The antibody covers a patch of a Conexibacter STAS-like domain-containing protein where two largely nonpolar loops lie beside an acidic stretch of helix. All structures here are modeled, so read every effect on binding as a prediction, not a measurement.

Target sequence: MGVSTTHTTIRPADLFGPVLVGRDEAADLRRDVEQRVEAGERVVFDFSGVVALAPSFADELLAKLPPHALDGGKVAVEHLDRSSSGLVEMAISRRR

Starting antibody Fv: VH: EVQLVESGGGLVQPGGSLRLSCAASGFTNKKPSLSWVRQAPGKGLEWVATIKRKTDRKYYLDSVKGRFTISRDSSKNTLYLQMNSLRAEDTAVYYCAPSPNEPEFYWGQGTLVTVSS VL: DIQMTQSPSSLSASVGDRVTITCKASQNIYFLLAWYQQKPGKAPKTLIYLANKLETGVPSRFSGSGSGTDFTLTISSLQPEDFATYFCLQFEDRPETFGQGTKVEIK

The two are predicted to dock like this:
């Protein structure tokens, strides 16, 4: 009886370009990530190449994730600059 | 720098069809987010349809849904707008425009579509 | 849909004048606003993106400011080549929407 754990890195700048905007695009990606997490995957968002992150995109992609995904370490965030990290933290805190 | 060039405009009767093309030079392996934007004579700019980077997710102005279809052929670096059931109010210069987050791409010069009896 | 209201619709100015154009969004668009310049018979060109970021090659006399719902494009000293129509665009939410434009004419 084996348990398969998959680790997936997603680079939003590769998907959406260097300026991350659009709630629809963010919601689609969040739903995909939710499905992967429910299937037992770990997901890393690599924000390399991102020059700007819209607050609405951050809210839709990250703040709307279930708490067990983000707080439980199933979803991790890398290479987010300090101002964007603060924006993400604010968006998450408003929903908890 | 990537230049966009539109073609396919012309005079067409109401209810007719027309297909616009937008050729991109200088890229072969990218699927940027591109849009059709129109400008009626003497009027402002109106976003008509968008095809999104890589995924080809498509969006349309409500008044053109069901009549217009945006698509791309990545092997030819070409964006298309198929326009069916054309109406007089569709008369405009149609631009092939990059999304604001595609900075290496520049708007095309536009192609005129005239819908008139 | 997010409505963008530009003011004024047109203005007359002389070379050397300071020109201010405003856009107001019907809801919060944060900083997701771009400014374009369009000369007759030509395609629009990006001047400013992300509310205040000057596009490469655009003269420093152009500047943008604002966030949320109120945005301003300023031309500090108008030049002959600046007589054109200016548009703002919001791209925070679909559909992307333009202001109706501001025509800057020679006085």
């Amino acid at each position: 009886m084996g348990v398969s754990t998959t680790h997936t890195t997603i680079r939003p700048a590769d998907l959406f370009g260097p300026v991350l905007v659009g709630r629809d695009e963010a919601a689609d990606l969040r739903r995909d990530v939710e499905q992967r997490v429910e299937a037992g995957e770990r997901v890393v968002f690599d924000f390399s190449g991102v020059v700007a992150l819209a607050p609405s995109f951050a809210d839709e992609l990250l703040a709307k994730l279930p708490p067990h995904a983000l707080d439980g370490g199933k979803v991790a965030v890398e290479h987010l600059d300090r101002s964007s990290s603060g924006l993400v933290e604010m968006a998450i805190s408003r929903r908890r | 720098e990537v230049q966009l060039v539109e073609s396919g405009g012309g005079l067409v009767q109401p209810g007719g069809s027309l297909r616009l093309s937008c050729a991109a030079s200088g890229f072969t392996n990218k699927k940027p987010s591109l849009s059709w934007v129109r400008q009626a004579p003497g009027k402002g700019l109106e976003w008509v349809a968008t095809i999104k980077r890589k995924t080809d997710r498509k969006y349309y102005l409500d008044s053109v849904k069901g009549r217009f279809t945006i698509s791309r052929d990545s092997s030819k670096n070409t964006l298309y707008l198929q326009m069916n059931s054309l109406r007089a109010e569709d008369t405009a210069v149609y631009y092939c425009a990059p999304s604001p987050n595609e900075p290496e791409f520049y708007w095309g010069q536009g192609t005129l579509v005239t819908v008139s009896s | 849909d997010i409505q963008m209201t530009q003011s004024p619709s047109s203005l007359s100015a002389s070379v050397g004048d300071r020109v201010t154009i405003t856009c107001k969004a019907s809801q919060n668009i944060y900083f997701l606003l771009a400014w374009y310049q369009q000369k007759p018979g030509k395609a629009p060109k990006t001047l400013i993106y992300l509310a205040n970021k000057l596009e490469t090659g655009v003269p420093s006399r152009f500047s943008g400011s604002g966030s949320g719902t109120d945005f301003t494009l300023t031309i500090s000293s108008l030049q002959p080549e600046d007589f054109a129509t200016y548009f703002c665009l919001q791209f925070e939410d679909r559909p992307e929407t333009f202001g109706q434009g501001t025509k800057v004419e020679i006085k």

Residues are numbered sequentially along each chain, not by an antibody convention. At the start, heavy-chain CDR-H2 meets target D14 through G17 and the acidic D24, E25 and D28, while CDR-H3 reaches target F16 and V19. The light chain covers target V19, V21 and much of A52 through S56. Each trial modifies the incumbent, the best design so far.

## Trial 1: Light-chain R94N

Light-chain R94, in CDR-L3, forms a salt bridge with target E25. Changing it to the shorter, neutral asparagine is expected to help, and this design becomes the incumbent.

The asparagine only grazes E25. Elsewhere, heavy-chain R57 gains contact with target D24 and heavy-chain N101 with target G17, while light-chain F91 eases off target V21. The benefit may come from this resettling of the interface.

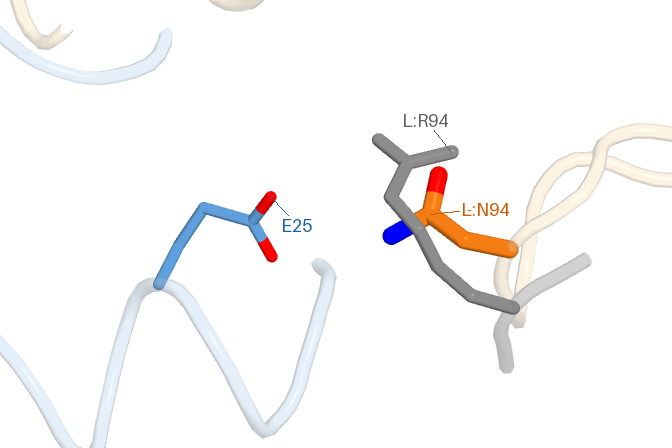
Light-chain R94N near target E25, with the old side chain gray, the new one orange and the target residue blue. Dashes in these pictures mark polar contacts in a single prediction; the description keeps to bonds found in a majority of the models.

## Trial 2: Light-chain L32F

In CDR-L1, light-chain L32 rests against target V21 and A54. With phenylalanine in its place, the design is predicted to bind worse.

The ring keeps both contacts and adds target V19, A52 and L53, so the contacts alone do not explain the result. Perhaps it crowds a space that leucine already fills well.

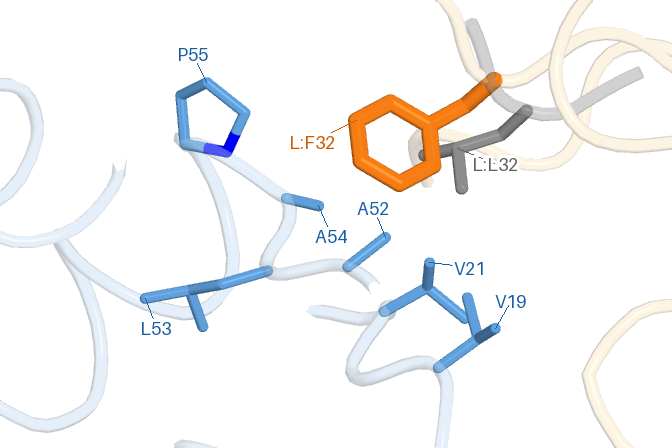
Light-chain L32F with target V19, V21 and A52 through P55.

## Trial 3: Light-chain E92F

This change puts phenylalanine in place of light-chain E92, a CDR-L3 residue hydrogen-bonded to target S56. It is expected to hurt badly.

The ring lies against S56 but cannot replace the bond. Heavy-chain Y59 also loses its bond to target E25, and light-chain L32 and L50 lose target A54 and A52, respectively. The glutamate may help position the wider interface.

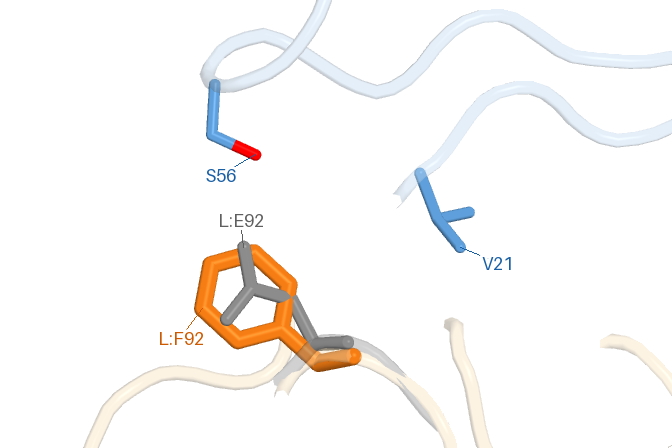
Light-chain E92F with target V21 and S56.

## Trial 4: Heavy-chain R53D

Heavy-chain R53, in CDR-H2, hydrogen-bonds to the backbone of target D14 and lies along L15, F16 and G17. Aspartate shortens the side chain and reverses its charge. The variant is predicted to bind worse.

Those contacts disappear, and the new carboxylate sits near target E25, where like charges probably repel. Heavy-chain N101 also loses its hold on target F16 and G17.

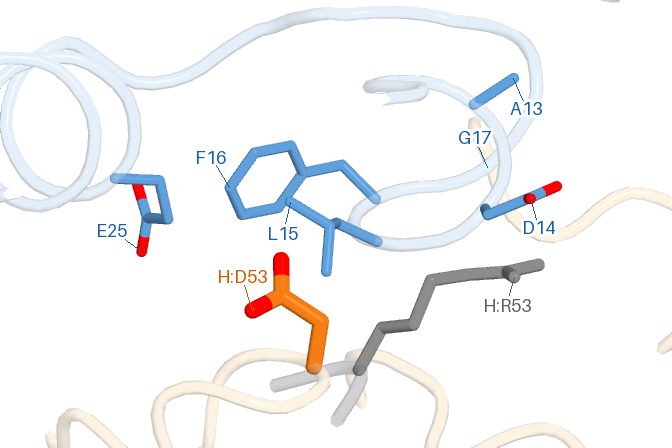
Heavy-chain R53D with target A13 through G17 and E25.

## Trial 5: Heavy-chain R53Y

Tyrosine now replaces the same arginine, which spans target D14 through G17. This change is expected to hurt as well.

Tyrosine bonds to the D14 backbone and touches D14, L15 and F16, but misses G17. Heavy-chain N101 again loses target F16 and G17. Since tyrosine is neutral, repulsion cannot explain both results; arginine's reach may support the fit along this whole segment.

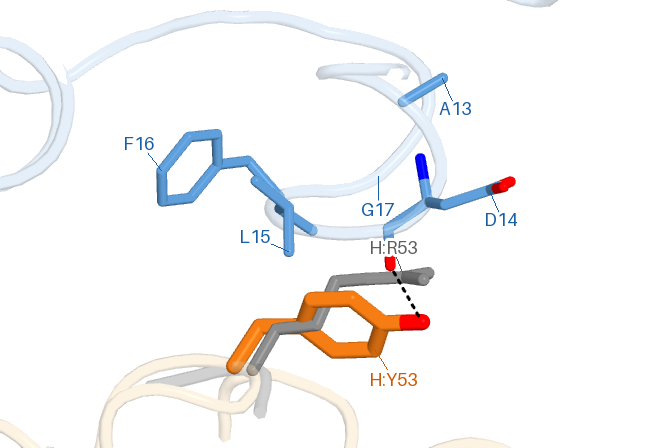
Heavy-chain R53Y beside target A13 through G17.

## Trial 6: Heavy-chain N101V

From CDR-H3, heavy-chain N101 hydrogen-bonds to the backbone of target F16 and V19 and touches G17 and V19. Valine is similar in size but nonpolar. The resulting design is predicted to bind worse.

Valine retains only the packing against V19. The likely cost is leaving the target's backbone without its hydrogen-bond partner.

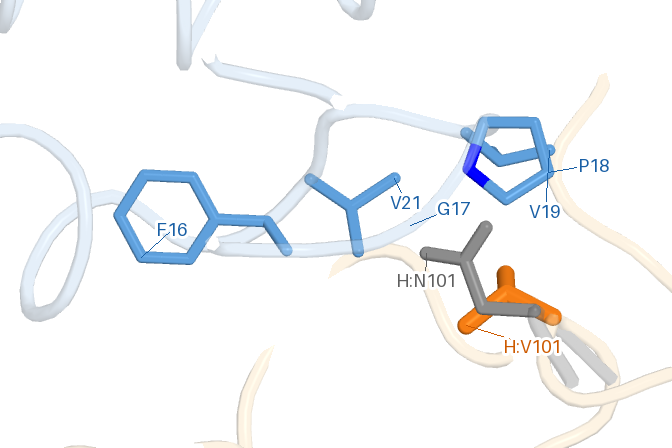
Heavy-chain N101V with target F16 through V19 and V21.

## Trial 7: Heavy-chain R53H and Y59F

Two CDR-H2 changes come together. Histidine replaces heavy-chain R53 along target D14 through G17, and phenylalanine replaces heavy-chain Y59, which hydrogen-bonds to target D24 and E25. The pair is expected to hurt.

Histidine engages only target F16, including a bond to its backbone, while heavy-chain N101 loses F16 and G17. Phenylalanine touches D24 but bonds to neither acid. Either change, or both, could be responsible.

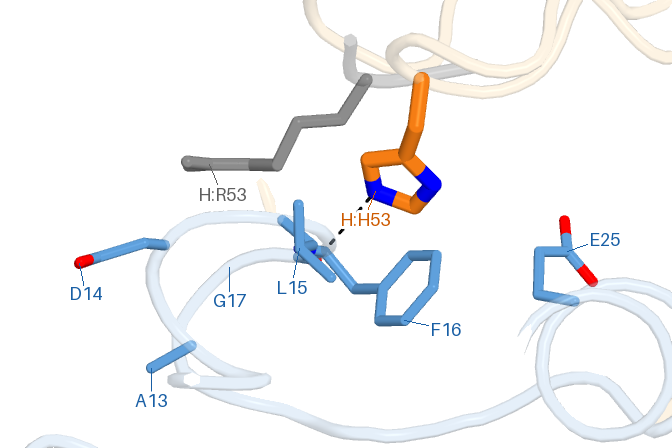
Heavy-chain R53H with target A13 through G17 and E25.

## Trial 8: Heavy-chain N101I

Isoleucine takes the place of heavy-chain N101, the backbone partner of target F16 and V19. This variant is predicted to bind far worse.

Like valine, it touches V19 and makes neither hydrogen bond. Extra nonpolar bulk apparently cannot compensate, and may be harder to accommodate.

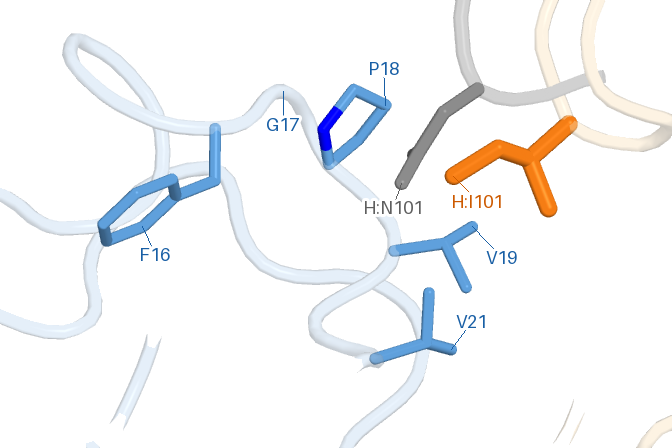
Heavy-chain N101I with target F16 through V19 and V21.

## Trial 9: Heavy-chain R57K

Heavy-chain R57, in CDR-H2, forms salt bridges with target D24 and D28. Lysine offers the same charge on a smaller tip. Predicted binding is about the same, and the incumbent keeps its arginine.

Lysine bridges only to D28. Elsewhere, light-chain N94 gains a hydrogen bond to target E25 while some other contacts lapse. Positive charge may matter more here than exact shape.

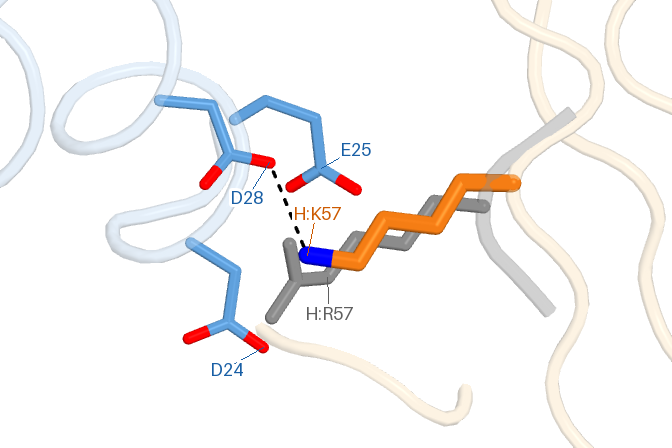
Heavy-chain R57K facing target D24, E25 and D28.

## Trial 10: Heavy-chain N101W and light-chain L50M

Heavy-chain N101, bonded to the target backbone at F16 and V19, becomes tryptophan. Light-chain L50, a CDR-L2 residue against target V19 and A52, becomes methionine. Together they are expected to hurt greatly.

The antibody shifts on the target. Tryptophan touches V19 and V21 without the backbone bonds, and methionine only brushes V19, V51 and A52. The lost bonds echo the earlier N101 changes, but the two effects cannot be separated.

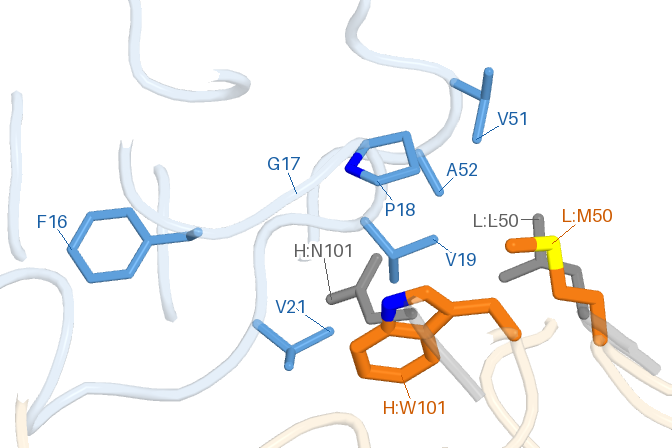
Heavy-chain N101W and light-chain L50M with target F16 through V19, V21, V51 and A52.

## Trial 11: Light-chain F91D

Light-chain F91, in CDR-L3, makes only glancing contact with target V19 and V21. With aspartate there, the design is predicted to bind far worse.

The antibody can no longer be placed reliably, so its new contacts are unknown. A charge beside these valines may be costly, or the ring may support the antibody's own loops.

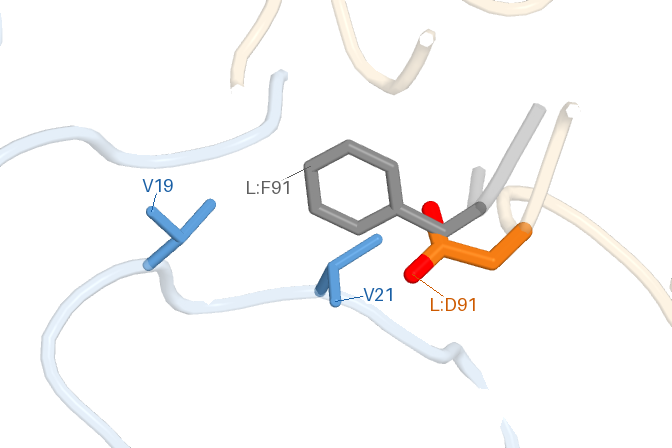
Light-chain F91D, overlaid on the incumbent's pose, with target V19 and V21.

## Trial 12: Light-chain L32N and L50R

Light-chain L32 touches target V21 and A54, and light-chain L50 touches target V19 and A52. They become asparagine and arginine, respectively, a combination expected to hurt severely.

No dependable model of the complex emerges. Polar and charged side chains probably suit this nonpolar patch poorly, though neither change is tested alone.

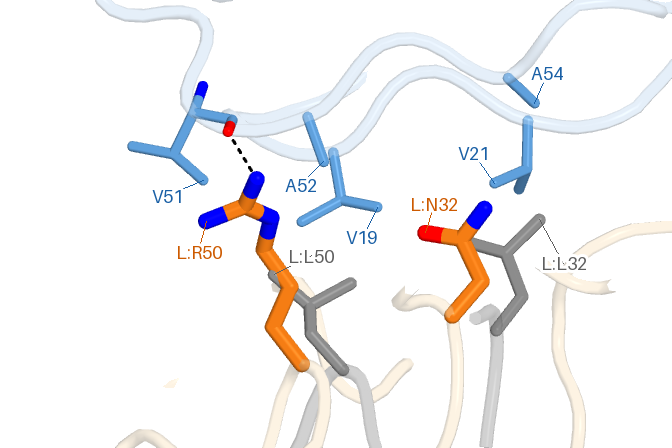
Light-chain L32N and L50R with target V19, V21, V51, A52 and A54.

## Trial 13: Heavy-chain P32R and light-chain N94K

Heavy-chain P32, in CDR-H1, has no consistent target contact and becomes arginine. Light-chain N94, which grazes target E25, becomes lysine. The design is predicted to bind better, and both changes enter the incumbent.

Neither new residue holds a contact with the target. Elsewhere, heavy-chain Y59, N101 and P103 gain packing against target E25, V21 and P18, respectively, while some contacts go, including Y59's bond to target D24. The benefit could reflect loop adjustment or long-range attraction to the acidic patch, and neither change can be credited alone.

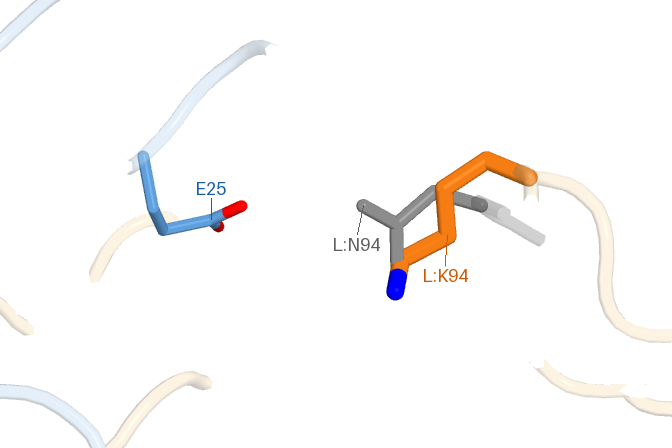
Light-chain N94K with target E25.

## Trial 14: Heavy-chain Y59F

In this incumbent, heavy-chain Y59 rests on target E25 and hydrogen-bonds to it. Phenylalanine removes just the hydroxyl, a change expected to hurt.

The ring now scarcely reaches E25, and heavy-chain R57 loses its salt bridge to target D24, although heavy-chain K52 gains one to E25. Made alone, this change suggests that the hydroxyl helps seat CDR-H2 against the acidic helix.

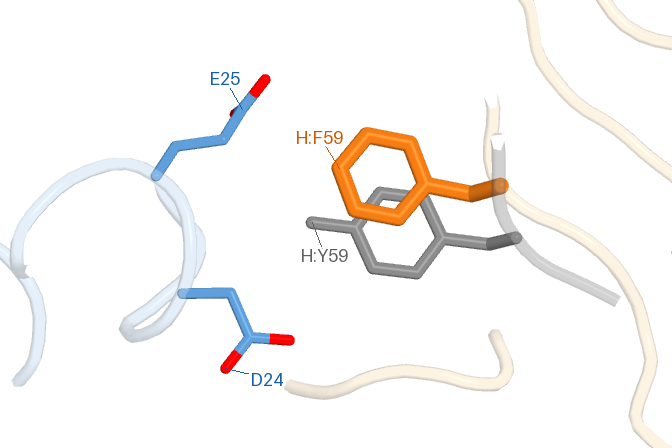
Heavy-chain Y59F beside target D24 and E25.

## Trial 15: Heavy-chain P103L

Heavy-chain P103, in CDR-H3, touches target P18. Replacing it with leucine gives a design that is predicted to bind better and becomes the incumbent.

Leucine keeps P18 and reaches target V19 and V51, probably burying more nonpolar surface. Heavy-chain K52 gains a salt bridge to target E25, heavy-chain R53 bonds to the target D14 backbone, and heavy-chain Y59 moves its hydrogen bond from target E25 to D24.

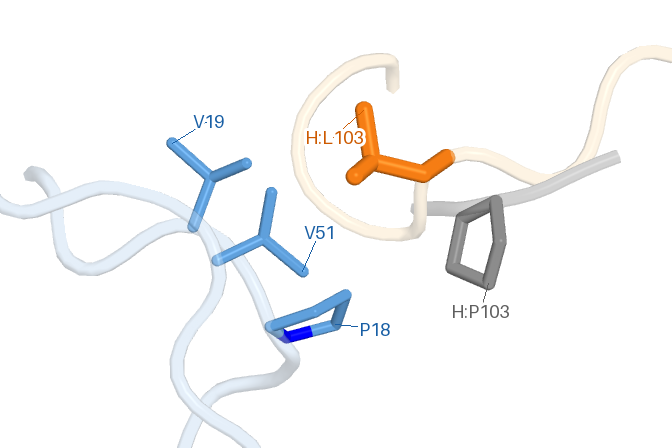
Heavy-chain P103L with target P18, V19 and V51.

## What the predictions favor

The best design overall comes from trial 15: VH: EVQLVESGGGLVQPGGSLRLSCAASGFTNKKRSLSWVRQAPGKGLEWVATIKRKTDRKYYLDSVKGRFTISRDSSKNTLYLQMNSLRAEDTAVYYCAPSPNELEFYWGQGTLVTVSS VL: DIQMTQSPSSLSASVGDRVTITCKASQNIYFLLAWYQQKPGKAPKTLIYLANKLETGVPSRFSGSGSGTDFTLTISSLQPEDFATYFCLQFEDKPETFGQGTKVEIK

It carries heavy-chain P32R and P103L and light-chain R94K, reached by way of asparagine. It is predicted to bind far better than the start, with a confidently modeled interface.

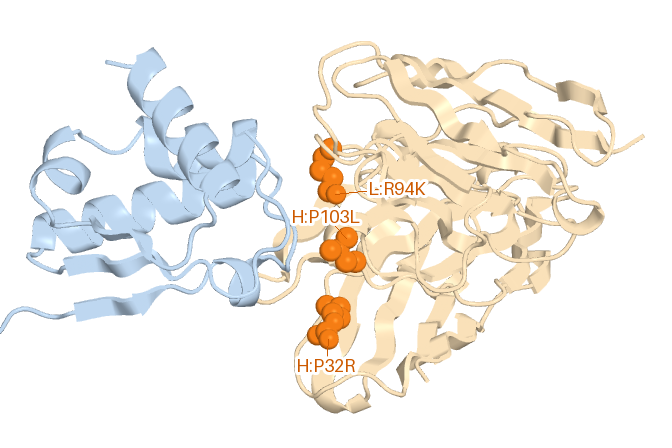
The final complex, with the target pale blue, the antibody pale orange and side chains that differ from the start as orange spheres.

Along the target backbone from A13 to V19, the predictions favor well-placed hydrogen-bond partners: the long arginine at heavy-chain 53 and the compact asparagine at heavy-chain 101. Facing target D24, E25 and D28, they favor the hydroxyl of heavy-chain Y59 and either arginine or lysine at heavy-chain 57. Heavy-chain K52 and K54 and light-chain Y30 and F31 also make contact but are untested.

Over the target's nonpolar loops, the predictions favor leucine at heavy-chain 103 and light-chain 32 and 50, with light-chain F91 retained nearby and light-chain E92 bonding to target S56. A direct salt bridge from light-chain 94 appears dispensable.

They disfavor trading hydrogen-bonding side chains for nonpolar ones, placing an acid near target E25, and bringing charge against target V19 and V21. Extra bulk needs care too: at light-chain 32, a larger ring touches more of the target yet is predicted to bind worse.